# Nanobody recognition of a Parcubacteria nucleotidyltransferase domain

A single phenylalanine was the only aromatic residue in the site studied here, a largely helical, arginine-rich surface of a polymerase beta nucleotidyltransferase domain-containing protein from the Parcubacteria group. The binder was a 112-residue nanobody. All structures and effects reported here were predicted by modelling and remain untested by experiment.

Target sequence: MKNDFQKLLDKFRRLSLPVRQYAIYGSGPLAARGIREAKDLDVIVTDNLYQKLKEEYPRDSKKERIKIGEIEIYPSWAWEPKINGLEGVIKRAEVINGLRFIRLDDLLECKRKMGRPKDFEDIRLIRDYLQNQNLGKLRKISY

Starting nanobody: EVQLVESGGGLVQAGGSLRLSCVASGIITDFDILAWYRQPPGNERDWVATINGSKLYYADSVKGRFTVSRDNAKNTLYLQMNSLEPEDTATYYCWDLDRNIWGQGTLVTVSS

Residues were numbered sequentially along each chain, not by an antibody scheme. Every edit was made in the nanobody, and each mutant was compared with the parent sequence, meaning the best design up to that point.

## 1. W95→M

The CDR3 edit W95→M gave a large predicted loss of binding. The tryptophan had packed against target R124, whereas the methionine mutant could not be placed reliably on the target. A flexible chain was probably a poor substitute for a broad ring lying against arginine.

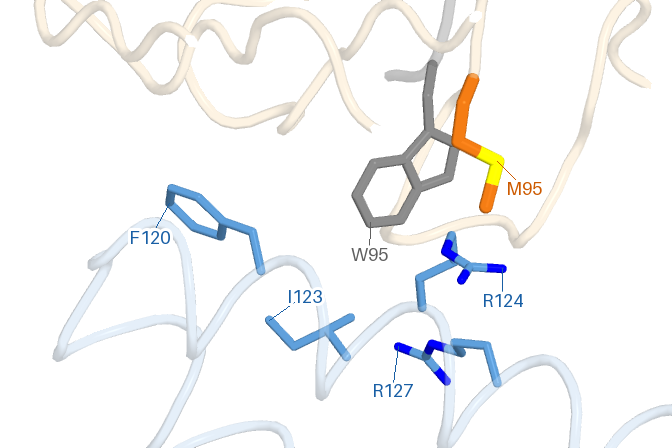
W95→M beside target F120, I123, R124 and R127, with the old side chain gray, the new one orange and target residues blue. The close-ups each come from a single predicted structure, whose polar contacts are dashed; a bond that most other predictions lack is treated as absent in the text.

## 2. D98→N

With D98→N in CDR3, predicted affinity was much lower. The aspartate had packed against target R112 and formed a salt bridge with it, and the mutant had no dependable binding geometry. Because asparagine is similar in shape but neutral, the negative charge appeared to matter.

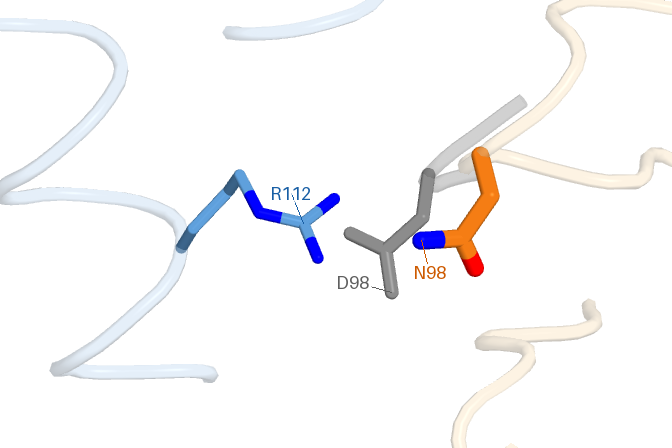
D98→N beside target R112.

## 3. Y57→N

Y57→N in CDR2 left predicted binding essentially unchanged. Asparagine packed against target P117 as tyrosine had, suggesting that the ring was dispensable in this background. The parent sequence kept its tyrosine.

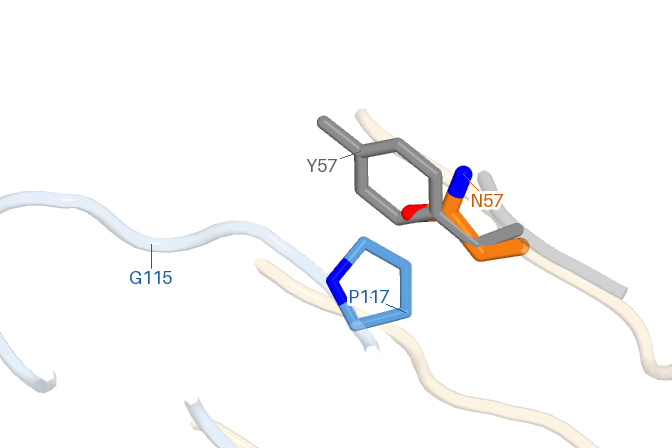
Y57→N beside target G115 and P117.

## 4. I33→L and Y57→F

Together, I33→L in CDR1 and Y57→F were predicted to diminish binding sharply. I33 had rested against target R112 and F120, and Y57 against P117, but the mutant yielded no trustworthy complex. One edit moved a branch point and the other removed a hydroxyl, and their effects could not be separated here.

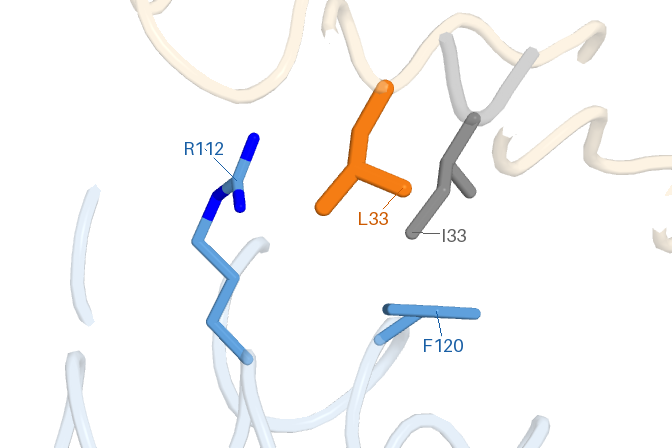
I33→L beside target R112 and F120.

## 5. T50→I

The CDR2 edit T50→I improved predicted binding. Threonine had touched only target F120, while isoleucine reached P117 as well. A larger, nonpolar side chain plausibly suited these two hydrophobic rings, even though nanobody D46 now lay near the like-charged target E121. This mutant became the parent sequence.

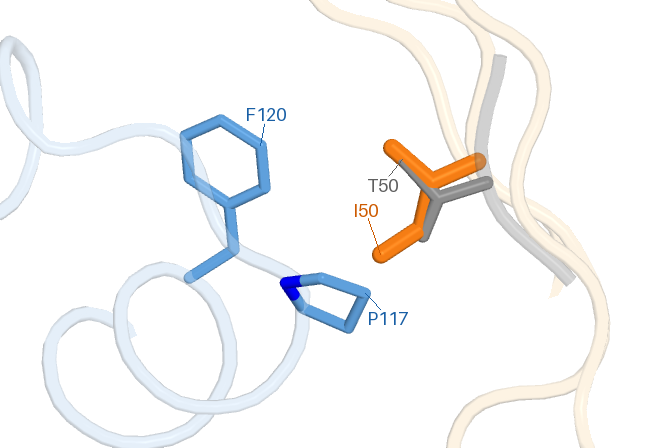
T50→I beside target P117 and F120.

## 6. N100→T

Predicted affinity was far lower after N100→T in CDR3. Threonine preserved the packing against target R127 and added a hydrogen bond to it, and nanobody D46 was no longer close to target E121. These seemingly favorable changes did not explain the loss.

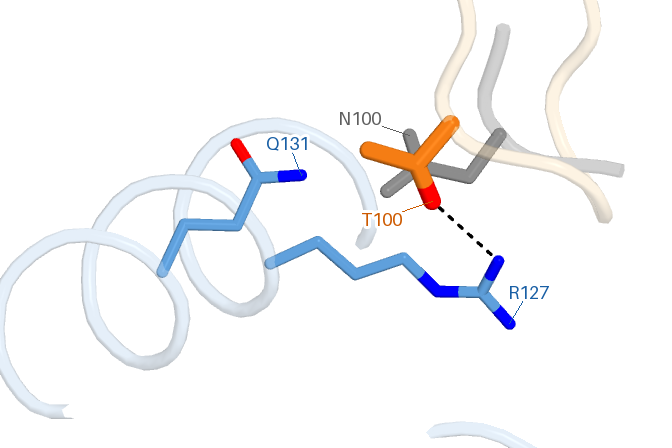
N100→T beside target R127 and Q131.

## 7. D32→E and I50→F

Combining D32→E in CDR1 with I50→F produced a predicted gain. Neither acid at position 32 made steady contact with the target, while F50 packed against target P117 and F120 as isoleucine had. An aromatic face may have fitted those rings better, although neither edit was tested alone. Both entered the parent sequence.

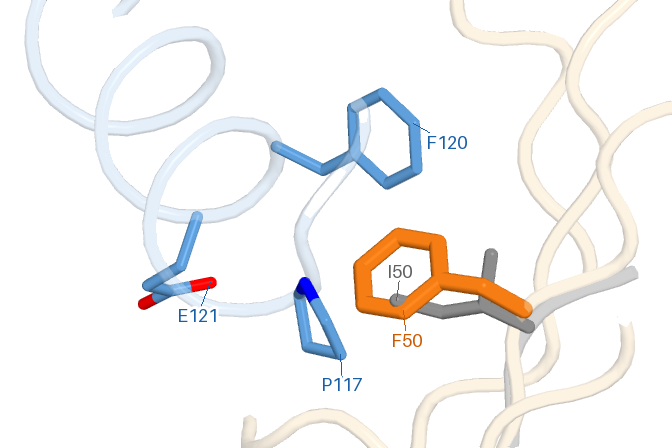
I50→F beside target P117, F120 and E121.

## 8. I33→L

On its own, I33→L greatly reduced predicted binding. Leucine still touched target R112 but lost F120. Nanobody W95 gained contact with target I123, yet the parent sequence's hydrogen bonds from the F31 backbone to target R112, and from Y57 to the target G115 backbone, disappeared. The branching of isoleucine thus seemed important for seating this part of the binder.

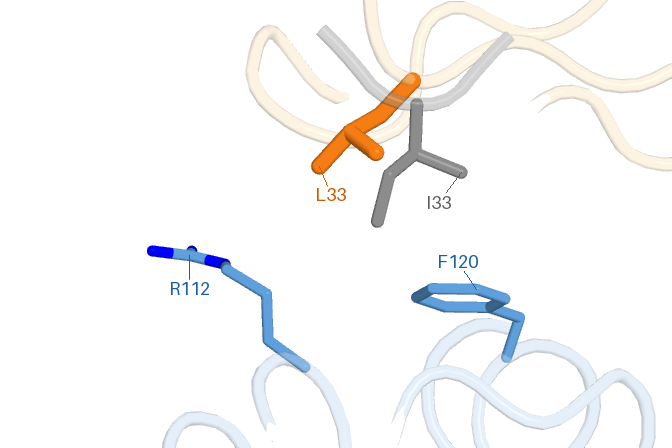
I33→L beside target R112 and F120.

## 9. L97→E

A large predicted loss followed L97→E in CDR3. Leucine had packed against target F120 and I123 while its backbone hydrogen-bonded to R127, and the glutamate mutant found no reliable placement. Despite the arginines nearby, this hydrophobic patch probably could not accommodate a charge.

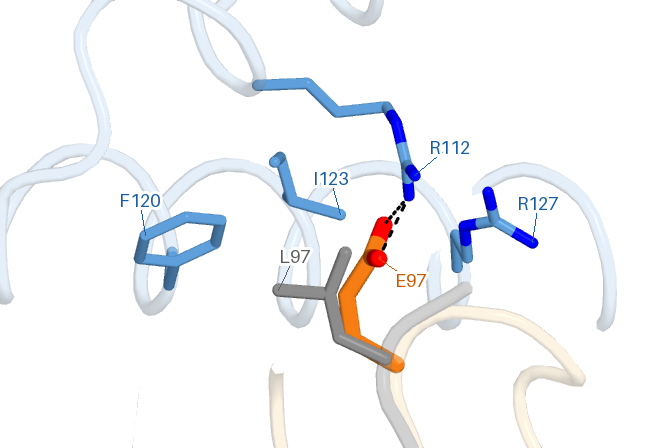
L97→E beside target R112, F120, I123 and R127.

## 10. F50→P

For F50→P, predicted affinity was lower. Proline still touched target P117 and F120, so the contacts alone did not account for the decline. Its smaller surface or its constraint on the backbone may have been responsible.

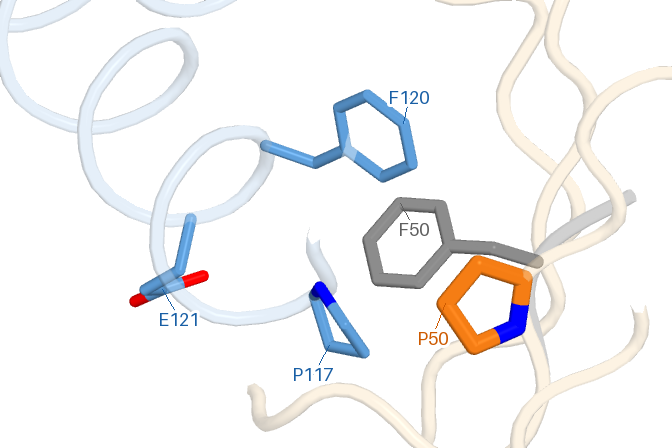
F50→P beside target P117, F120 and E121.

## 11. W95→Q

W95→Q was predicted to diminish binding severely. Glutamine only grazed target R124, and the backbone hydrogen bond from nanobody L97 to target R127 was lost. Framework residues Y37 and W47 gained packing against target E121, and Y37 a hydrogen bond to R124, but these evidently did not compensate for the missing ring.

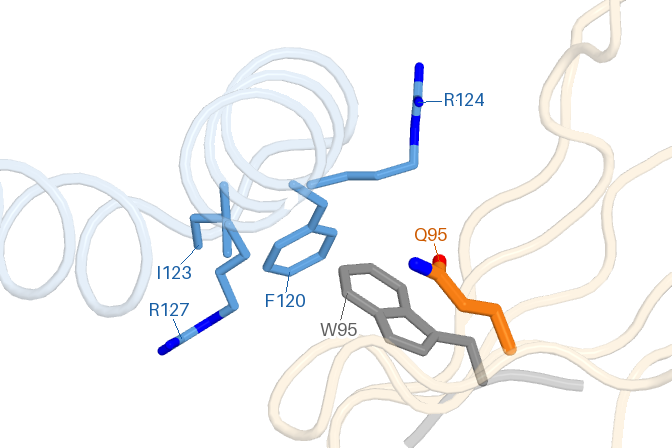
W95→Q beside target F120, I123, R124 and R127.

## 12. F31→W and L97→N

Predicted binding was strongly reduced by F31→W in CDR1 combined with L97→N. W31 lost the packing and backbone hydrogen bond that F31 had made with target R112, and nanobody I33 also left that arginine. N97 kept target F120 and the backbone bond to R127, adding a further hydrogen bond there, but lost I123. New contacts from nanobody Y37, N52 and W95 did not make up the difference, and either edit could have caused the decline.

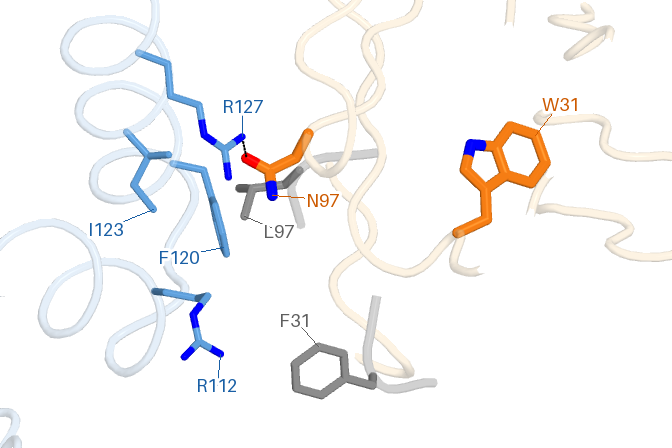
L97→N and F31→W beside target R112, F120, I123 and R127.

## 13. N52→G

N52→G in CDR2 was predicted to boost binding. Asparagine had packed against target F120, whereas glycine made no steady contact. Instead, nanobody K55 settled against target G115 and F120, and Y57 also reached F120. Removing the side chain may have given these neighbors room to approach. The edit was carried into the parent sequence.

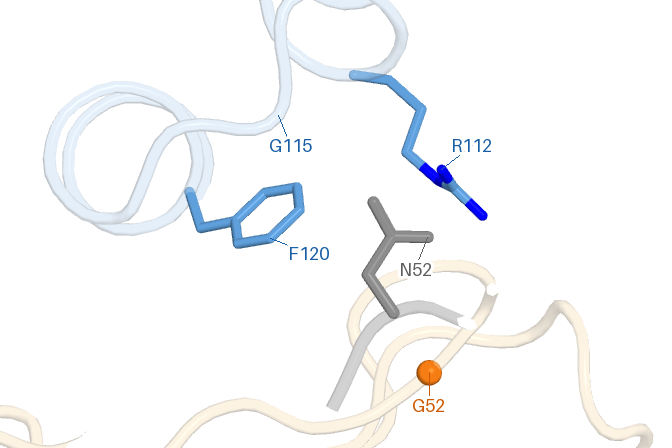
N52→G beside target R112, G115 and F120.

## 14. F50→L and Y57→F

The pair F50→L and Y57→F gave a much lower predicted affinity. Both original residues had packed against target P117 and F120, with Y57 also hydrogen-bonding to the G115 backbone. The mutant had no credible bound arrangement, which could have reflected the lost ring at 50, the lost hydroxyl at 57, or both.

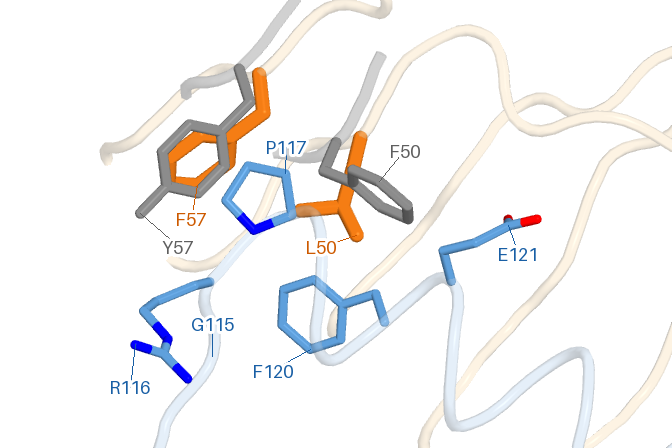
Y57→F and F50→L beside target G115, R116, P117, F120 and E121.

## 15. L97→D and N100→D

Introducing L97→D with N100→D caused a steep predicted loss. L97 had covered target F120 and I123, and both residues had contacted R127, but the mutant could not be positioned with confidence. Charge at 97 was a plausible cause, as with glutamate, although the contribution of D100 remained unknown.

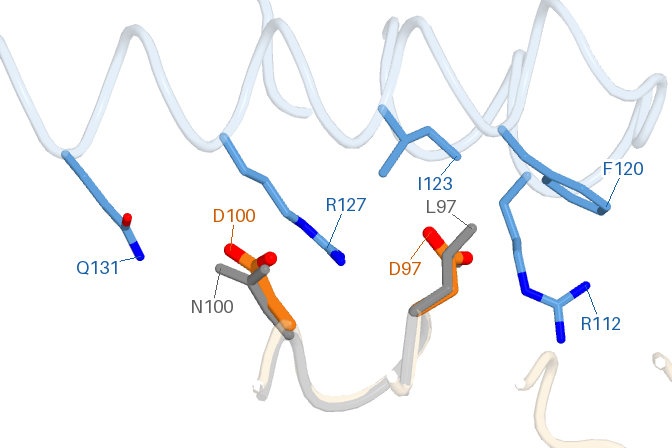
L97→D and N100→D, laid onto the parent sequence's pose, beside target R112, F120, I123, R127 and Q131.

## 16. F50→G

With F50→G, predicted binding fell markedly. Glycine had no side chain to replace the ring against target P117 and F120, and no reliable complex emerged. The result was consistent with a need for hydrophobic bulk here.

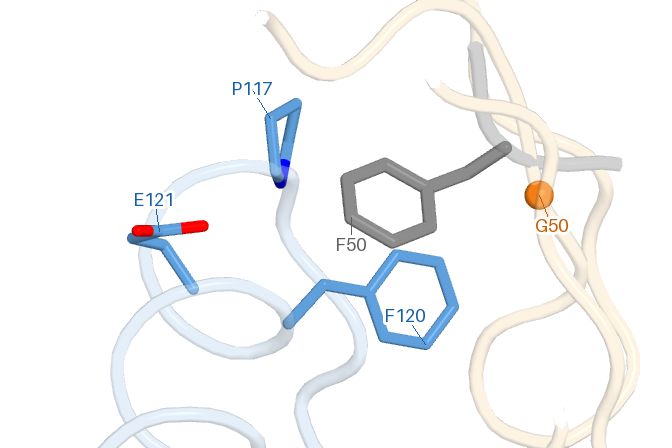
F50→G beside target P117, F120 and E121.

## 17. Y57→S

Y57→S led to far lower predicted affinity. Serine scarcely reached target P117 and lost both the F120 packing and the hydrogen bond to the G115 backbone. Asparagine had been tolerated when Y57 touched only P117, so the tyrosine may have grown in importance as it acquired partners, or serine may simply have been too short.

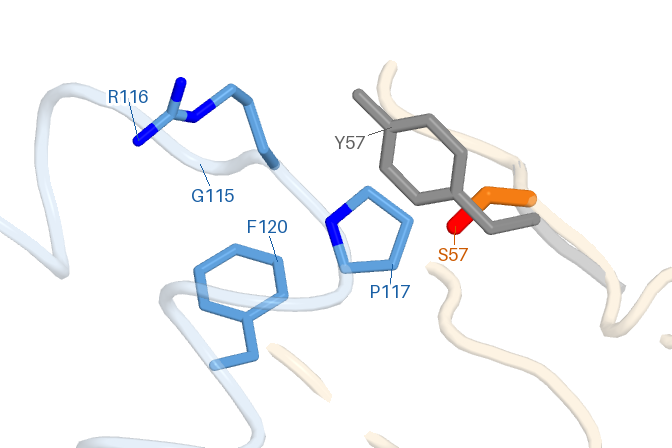
Y57→S beside target G115, R116, P117 and F120.

## 18. W95→V

The edit W95→V substantially reduced predicted binding. Tryptophan had by now spanned target I123 and R124, but valine made no steady contact. Nanobody L97 lost its hold on target I123 and R127, and K55 left F120. New contacts from nanobody Y37, F50 and K55 suggested a shifted interface that could not offset the missing ring.

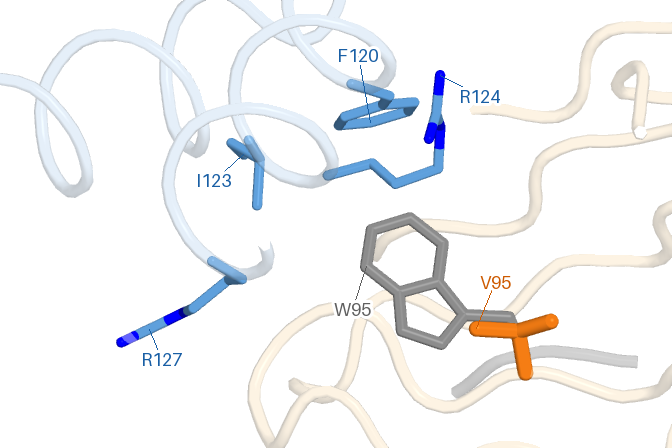
W95→V beside target F120, I123, R124 and R127.

## The best design and the preferences of the site

The best design was mutant 13, which differed from the start by D32→E, T50→F and N52→G. Its interface was modelled with confidence, and its predicted affinity was much higher than that of the starting nanobody.

Final nanobody: EVQLVESGGGLVQAGGSLRLSCVASGIITDFEILAWYRQPPGNERDWVAFIGGSKLYYADSVKGRFTVSRDNAKNTLYLQMNSLEPEDTATYYCWDLDRNIWGQGTLVTVSS

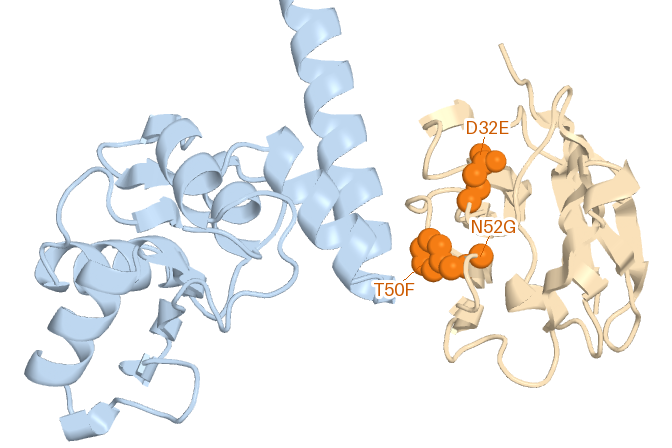
The final complex, with the target pale blue, the nanobody pale orange and side chains differing from the start as orange spheres.

The predictions favored a close, largely nonpolar fit around target F120, supplied by nanobody I33, F50, K55, Y57 and L97. Position 50 preferred hydrophobic bulk against target P117 and F120, position 33 isoleucine, and position 97 its nonpolar leucine. Glycine at 52 appeared to make room for K55 and Y57, whose ring and hydroxyl suited target P117 and the G115 backbone.

Each contacted arginine called for a different partner. Target R112 favored the charge of nanobody D98, R124 the broad ring of W95, and R127 the L97 backbone and N100. Framework residues Y37, W47 and W102 completed the interface but were never varied.

The predictions argued against replacing W95, neutralizing D98, shrinking F50, or placing leucine at 33, serine at 57 or threonine at 100. They also disfavored charge at 97, however basic its surroundings, and gave no support to trading hydrophobic packing for extra hydrogen bonds.